Designing a minibinder for ribonuclease P protein component 4

How can a small protein cover exposed hydrophobic side chains while accommodating the charges around them? That is the problem posed by this site on Cuniculiplasma ribonuclease P protein component 4, where leucine, isoleucine, valine and aromatic residues lie among lysines and arginines.

Target sequence: MKPNKNETRNVALKRIDYLYNLMNSESVVPKSEIVKQIEKLSVRFDITLSKNIKRSYCKNCKYPYEHNYRLRIKKGKVLVTCLNCNNIRRFDISH

The starting binder, 69 residues long: DNVYKSSGYRAMKKEVMRMSKKERKENLDFLLKKVKKGENPFLFLIGNIGIPFSKKEREAQIKFLKSLQ

The two are predicted to dock like this:
Amino acid sequence: MKPNKNETRNVALKRIDYLYNLMNSESVVPKSEIVKQIEKLSVRFDITLSKNIKRSYCKNCKYPYEHNYRLRIKKGKVLVTCLNCNNIRRFDISH
Amino acid sequence: DNVYKSSGYRAMKKEVMRMSKKERKENLDFLLKKVKKGENPFLFLIGNIGIPFSKKEREAQIKFLKSLQ
């Protein structure tokens, strides 16, 4: 019996959840590699990552934000600067 | 439960304390209006993003914002 896409997709979802928890733990694995694995699984299995996961790391350098970011608030907007690569990510909080 | 020690809430507090008194009032009034209307402006805070916006989370966000006024 061949595994169908939904069965392998469910395994990928569980693996993404595991990797996300590992990313936020005191792991010795390079965290940018964990993030890259999460993204690879998302693309391979057509999985939309939750906002929780997508916003936990810098899209430019793929390093988890954790405590390595600066927050700035301007009316209706939140600006997040990655302290690893200085990329600025802007969020409109009006929605 | 120590929701105010999350990375996102701590970063928000740091930024608000940097503001002038006028800026703080304007931004906090804006955020309070959003949270009271059932919107979750903290969806964009790292470390708190993805938590369902329950009644308890809304009440916690209101309490947090008022503590910064």

All structures and changes in binding described here come from computation, not measurement. Each trial makes substitutions in the incumbent, the best binder so far, and is compared with it.

1. What does I46F+G50P do to the binder loop where I46 rests against target Y65 and Y69 and G50 grazes target N52? Prediction: binding is weaker. The variant has no reliable pose, so its contacts are unknown. The larger ring may fit poorly, or proline may restrict a backbone that glycine leaves flexible.

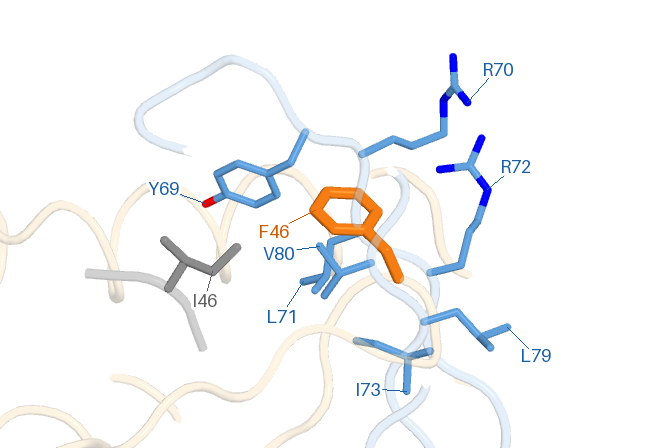
I46F is overlaid on the earlier pose near target Y69, L71 and V80, with the old side chain gray, the new one orange and target residues blue. Here and below, any dashes link polar atoms that lie close in one sampled model; the text goes by what most predictions agree on, which may be fewer bonds.

2. In the binder's first helix, E15 forms a salt bridge with target R72 and a hydrogen bond to the backbone of target I73, while binder loop residue F44 contacts target R55, F91, I93 and H95. What follows from E15L+F44I? Prediction: a loss, with no dependable bound structure. Leucine cannot make glutamate's polar bonds, a plausible cost, though removing the aromatic ring may matter too.

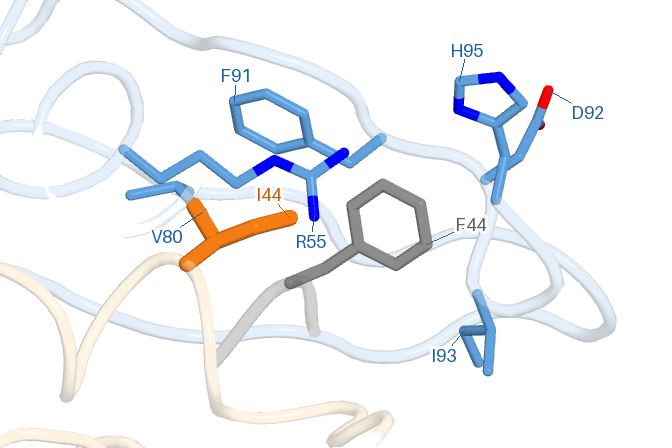
F44I is shown with target R55, F91, I93 and H95.

3. How does V16N+F44H fare, given that first-helix V16 only brushes target I73 and F44 lies against target F91 and I93? Prediction: weaker binding. The variant cannot be placed with confidence. Both substitutions add polarity near hydrophobic target residues, where shedding water may cost more than new contacts repay.

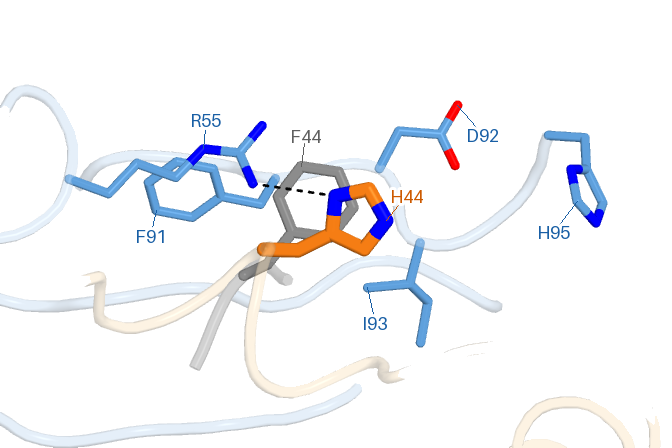
F44H appears beside target R55, F91 and I93.

4. Binder M19, in the loop after the first helix, leans on target I73, and N27, in the second helix, lightly touches target I73, K74 and K75. What about M19I+N27S? Prediction: binding weakens. The pose is uncertain, but both replacements are shorter and may reach the target less well.

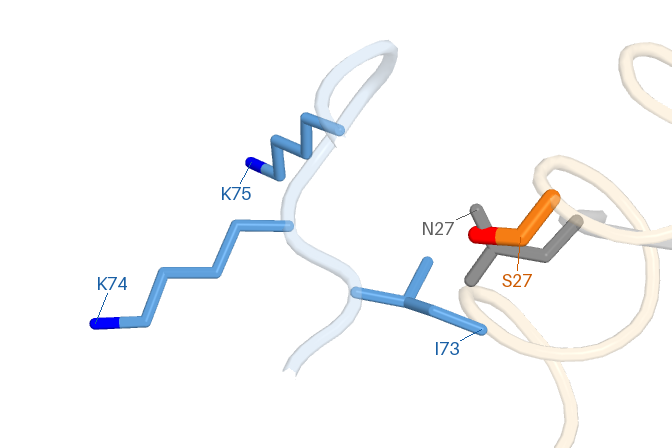
N27S is drawn with target I73, K74 and K75.

5. First-helix S7 hydrogen-bonds to target Y69 and the backbone of target E66, while binder N27 skims target I73 through K75. What happens with S7K+N27W? Prediction: a loss against the incumbent. No clear binding arrangement emerges. Replacing small polar residues with much larger ones might disturb hydrogen bonding or crowd the interface.

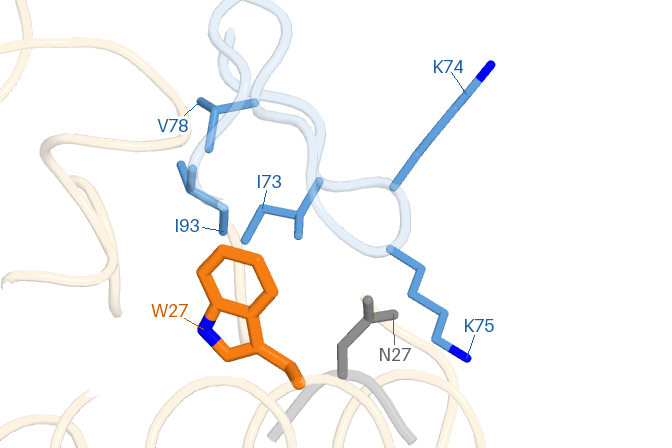
N27W is laid onto the earlier pose near target I73, K75 and V78.

6. Binder loop residue I49 sits against target K51, N52 and R55, with its neighbor G50 just reaching N52. How does I49W+G50S compare? Prediction: binding is weaker, and the pose is unresolved. Tryptophan can stack against positively charged side chains, but its bulk, or the loss of glycine's flexibility, may not suit this loop.

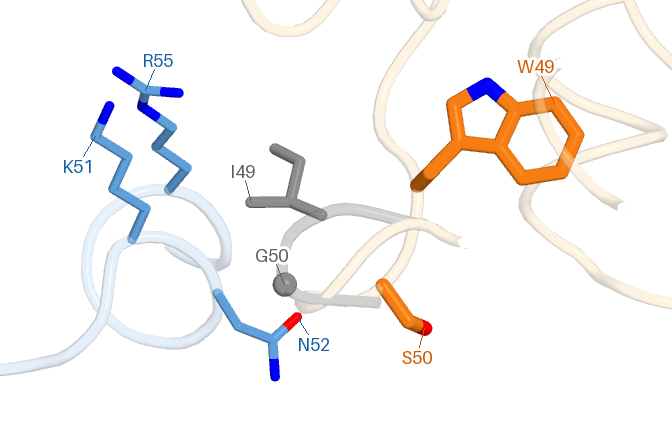
I49W+G50S is overlaid on the earlier pose beside target K51, N52 and R55.

7. What does S7K+I49Y+G50S bring, changing both the serine bonded to target E66 and Y69 and the loop pair beside target N52? Prediction: a loss, so the starting design remains the incumbent. There is no trustworthy pose to interpret. S7K and G50S each recur in variants predicted to bind more weakly, but neither is tested alone.

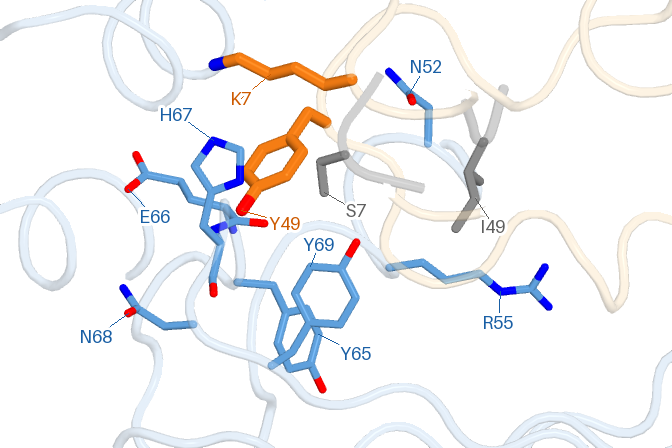
I49Y and S7K are laid onto the earlier pose near target N52, R55, E66 and Y69.

8. Binder Y4, near the chain's start, has no steady target contact, whereas I46 contacts target Y65 and Y69. What is the effect of Y4I+I46P? Prediction: a gain, and both substitutions carry forward. I4 also makes no steady contact, while P46 keeps the tyrosines and adds target V80. Binder N48 now meets target N52, although S7 loses a hydrogen bond to target Y69 and I49 leaves target R55. Proline may stiffen the loop while offering a compact nonpolar surface, but Y4I could contribute too.

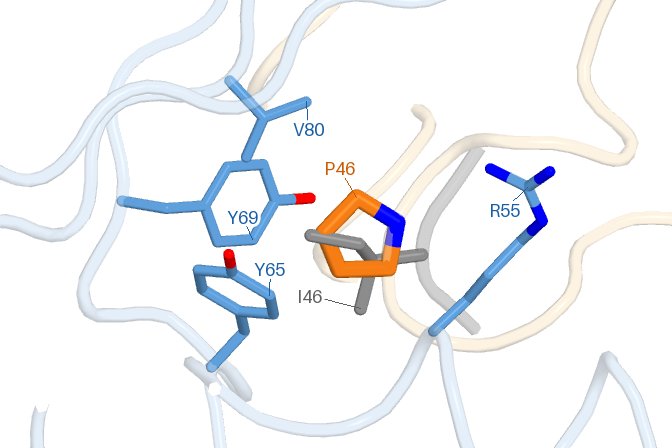
I46P is shown among target Y65, Y69 and V80.

9. In the new incumbent, E15 still bonds to target R72 and I73, and F44 rests on target F91 and I93. How does E15S+F44Y fare? Prediction: binding weakens, with no reliable placement. Serine lacks glutamate's reach and charge, and tyrosine brings a hydroxyl toward a hydrophobic patch. Either could be responsible.

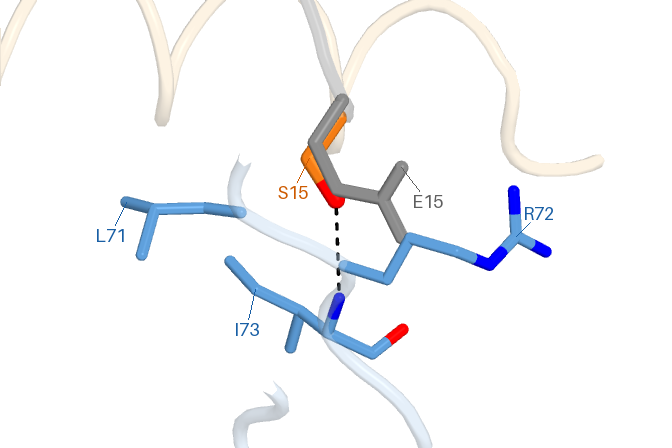
E15S appears with target L71, R72 and I73.

10. What comes of S7G+E15I+F44P, which changes those same positions along with S7, whose backbone hydrogen-bonds to target Y69? Prediction: a large loss. Without a credible pose, only general chemistry offers reasons. Glycine tends to destabilize helices, isoleucine cannot form a salt bridge, and proline constrains the loop while replacing its aromatic ring.

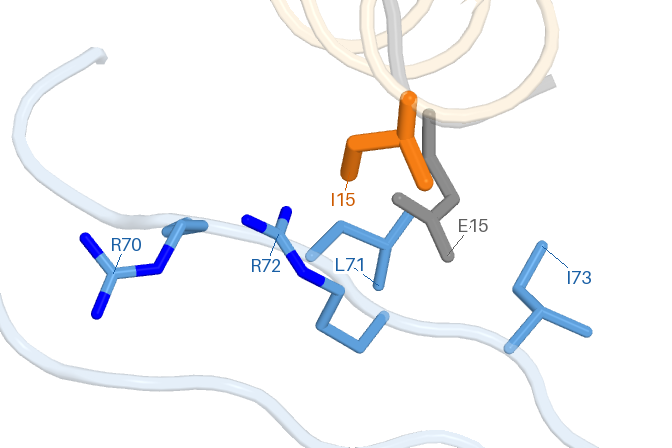
E15I is overlaid on the earlier pose beside target L71, R72 and I73.

11. On the binder's first helix, M12 contacts target L71 and I73, and R18 lies against target R72 despite their shared positive charge. What does M12Q+R18M do? Prediction: binding is much weaker, and the variant finds no convincing pose. Any relief of repulsion is apparently outweighed, perhaps by polar glutamine facing hydrophobic residues or by the loss of useful arginine packing.

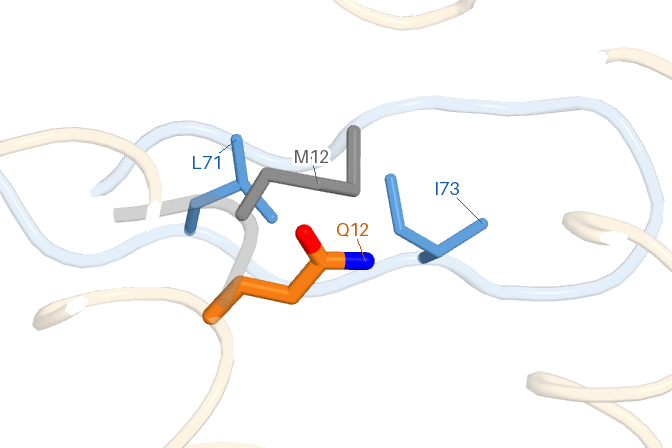
M12Q is drawn with target L71 and I73.

12. Neither second-helix V35 nor loop residue I49 steadily contacts the target in this incumbent. What happens when V35A+I49A shortens both? Prediction: binding is essentially unchanged, and the incumbent stays. A49 settles against target K51 and N52, while binder P46 loses target V80 and binder N48 loses target N52. These changes may roughly cancel.

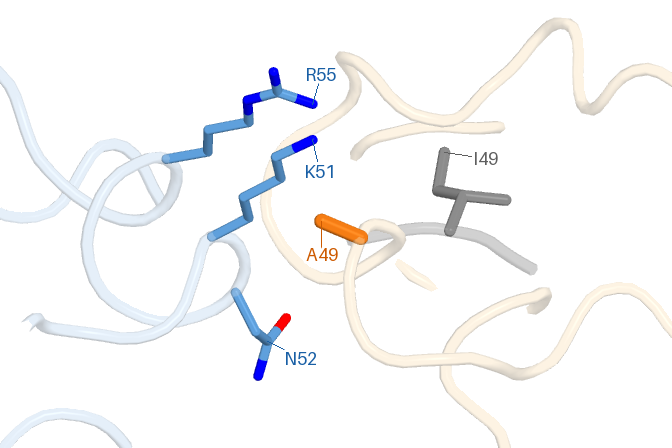
I49A is shown near target K51, N52 and R55, with the old binder laid onto the new pose.

13. Among the binder's loop residues, L43 grazes target R55, and I49 and F53 have no steady partner. How does L43K+I49A+F53P compare? Prediction: binding is stronger, making this the incumbent. K43 lightly touches target R55, F91, D92 and I93, A49 brushes target K51, N52 and R55, and P53 makes no steady contact. Elsewhere, binder F44 gains target L71 and V78, and binder R10 hydrogen-bonds to target H67, while binder L45, P46 and N48 lose target L71, V80 and N52, respectively. The loop may rearrange to seat F44 more fully, though no single substitution can be credited.

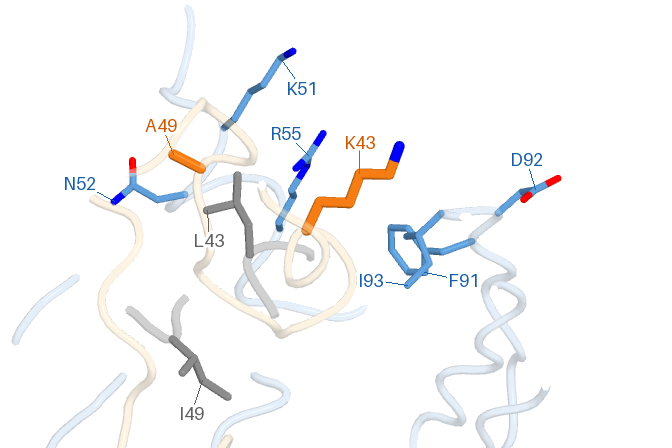
L43K and I49A appear with target N52, R55, F91 and D92.

14. In the second helix, N27 now hydrogen-bonds to the backbone of target K75, and K34 skims target I93, S94 and H95. What follows from N27I+K34Q? Prediction: a loss. I27 lies against target I73 and K74, Q34 only grazes target S94, and binder R10 loses its bond to target H67. The added packing may not repay the lost hydrogen bonds.

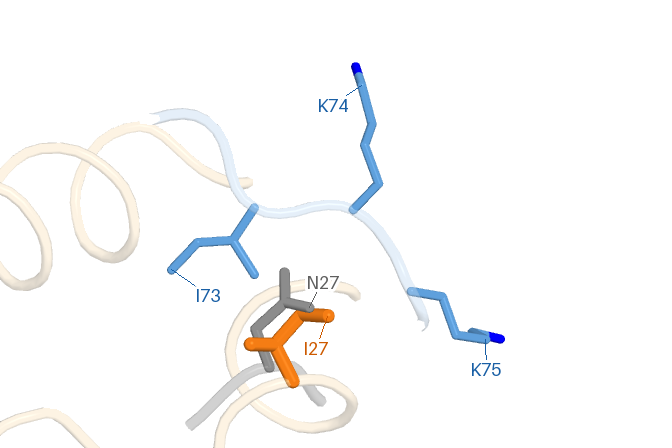
N27I is shown beside target I73, K74 and K75.

15. What about R10N+K34S+P46Y, where first-helix R10 bonds to target H67, K34 brushes the target's C-terminal end and P46 rests on target Y65 and Y69? Prediction: much weaker binding. The pose shifts, N10 and S34 make no steady contact, and Y46 meets target N52 instead of the tyrosines. Binder E15 gains a salt bridge to target R70, but S7 loses its hydrogen bonds. Together with trial 1, this suggests that an aromatic ring fits poorly at binder position 46, although neither trial isolates it.

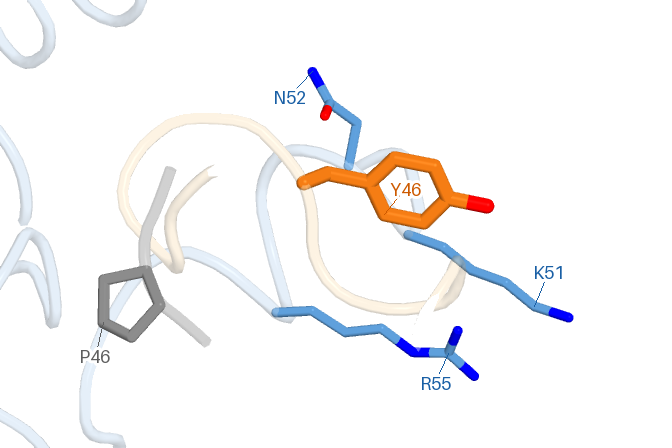
P46Y is drawn near target K51, N52 and R55, with the old binder laid onto the new pose.

16. Binder S7 bonds to target E66 and Y69 and touches H67, while binder F44 spans target L71, V78, F91 and I93. How does S7Y+F44L fare? Prediction: a loss. Y7 contacts target H67 and Y69 and bonds to the latter's backbone, but binder R10 loses its bond to H67. L44 retains its target partners except L71, which binder L45 picks up. Leucine may cover the patch less fully, or tyrosine may displace the first helix.

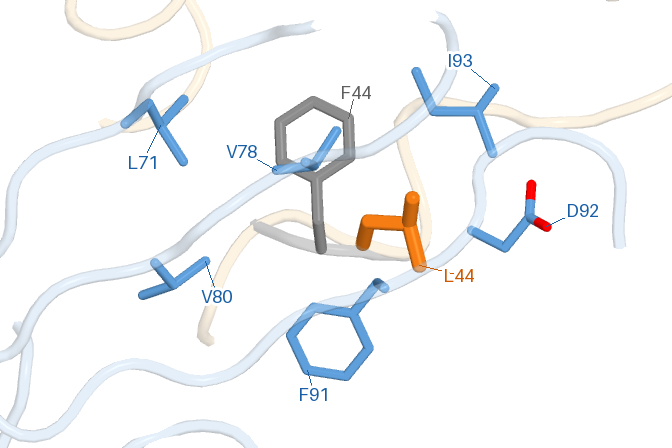
F44L appears among target L71, V78, F91 and I93.

17. Second-helix F30 contacts target G76, I93 and S94. What does R10I+F30Y+F44L do, also replacing the arginine bonded to target H67 and the ring spanning target L71 and F91? Prediction: binding is far weaker. I10 has no steady contact, Y30 meets target K75, G76 and I93, and L44 again misses target L71, as does binder M12. Poorer coverage of that patch may contribute, but the contacts do not clearly explain the size of the predicted loss.

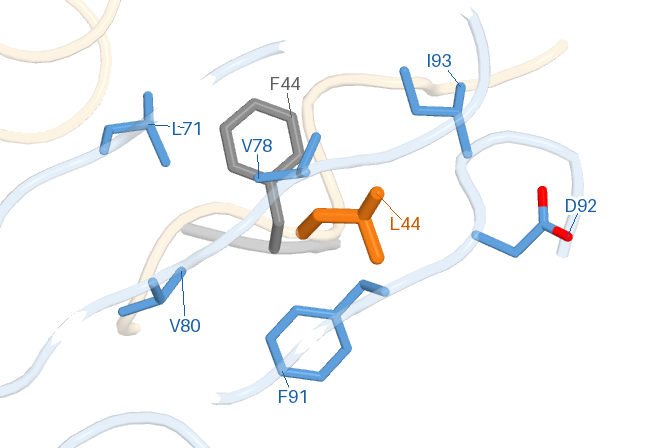
F44L is shown with target L71, V78, V80 and F91.

18. Binder loop residue K5 grazes target Y20, F44 covers the hydrophobic patch, and A49 lightly touches target K51, N52 and R55. What comes of K5F+F44W+A49D? Prediction: binding weakens. In a shifted pose, W44 contacts target R55, F91 and I93 but neither L71 nor V78. F5 has no steady partner, and D49 merely brushes target N52, forming no salt bridge. Tryptophan may be too large to sit where phenylalanine does.

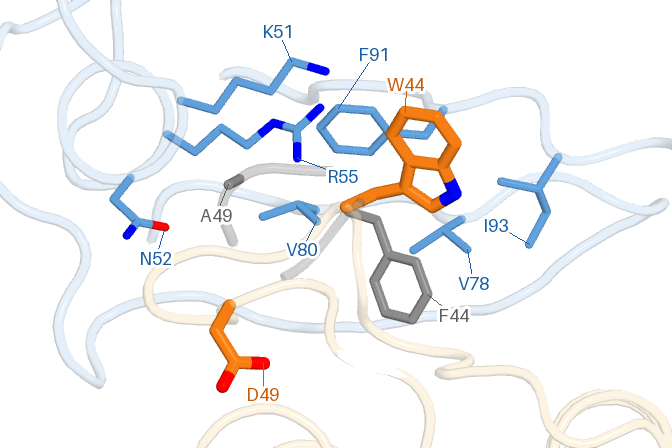
F44W and A49D are drawn with target N52, R55, F91 and I93.

19. Binder M12 lies against target L71 and I73, and F30 against target G76, I93 and S94. What is the effect of M12V+F30I? Prediction: a gain, and both substitutions are kept. V12 only grazes target L71 and I30 contacts target I93, while binder S7 loses its hydrogen bonds. However, binder L31 and K34 now press on target I93, and binder N27 on target I73. Smaller side chains may let the second helix settle closer, though the two substitutions cannot be separated.

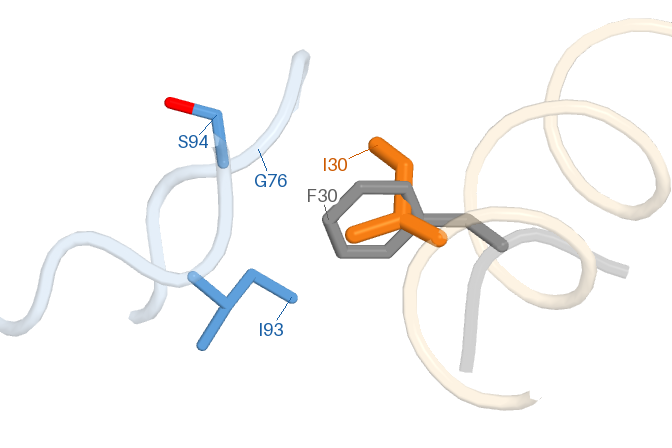
F30I appears beside target G76, I93 and S94.

The best design overall carries Y4I+M12V+F30I+L43K+I46P+I49A+F53P. Its predicted binding is much stronger than that of the starting design, and its interface is modelled with moderate confidence.

Final sequence: DNVIKSSGYRAVKKEVMRMSKKERKENLDILLKKVKKGENPFKFLPGNAGIPPSKKEREAQIKFLKSLQ

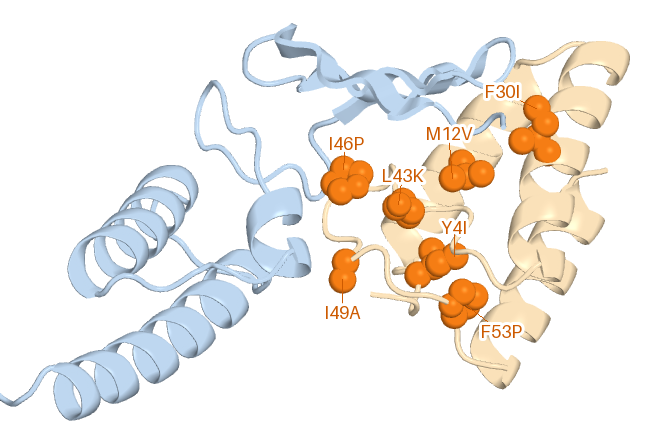
The final complex shows the target in pale blue and the binder in pale orange, with side chains that differ from the start as orange spheres.

What does this target want from a binder? Along the target strand bearing L71, R72 and I73, the predictions favor glutamate at binder position 15, pairing with target R72 and bonding to the I73 backbone, flanked by packing from binder A11, R18 and M19. They favor phenylalanine at binder position 44, across target L71, V78, F91 and I93, and compact proline at 46 against target Y65 and Y69. The favored combination also has modest aliphatic residues at binder positions 12 and 30, with I30, L31 and K34 gathered around target I93. Alanine is enough at binder position 49, where the backbone of G47, N48 and A49 hydrogen-bonds to target R55.

The predictions disfavor variants that remove binder E15, replace F44, put aromatic bulk at 46 or 49, or bring polar side chains toward the hydrophobic strand residues. Because every trial combines substitutions, each of these single-position preferences remains an inference.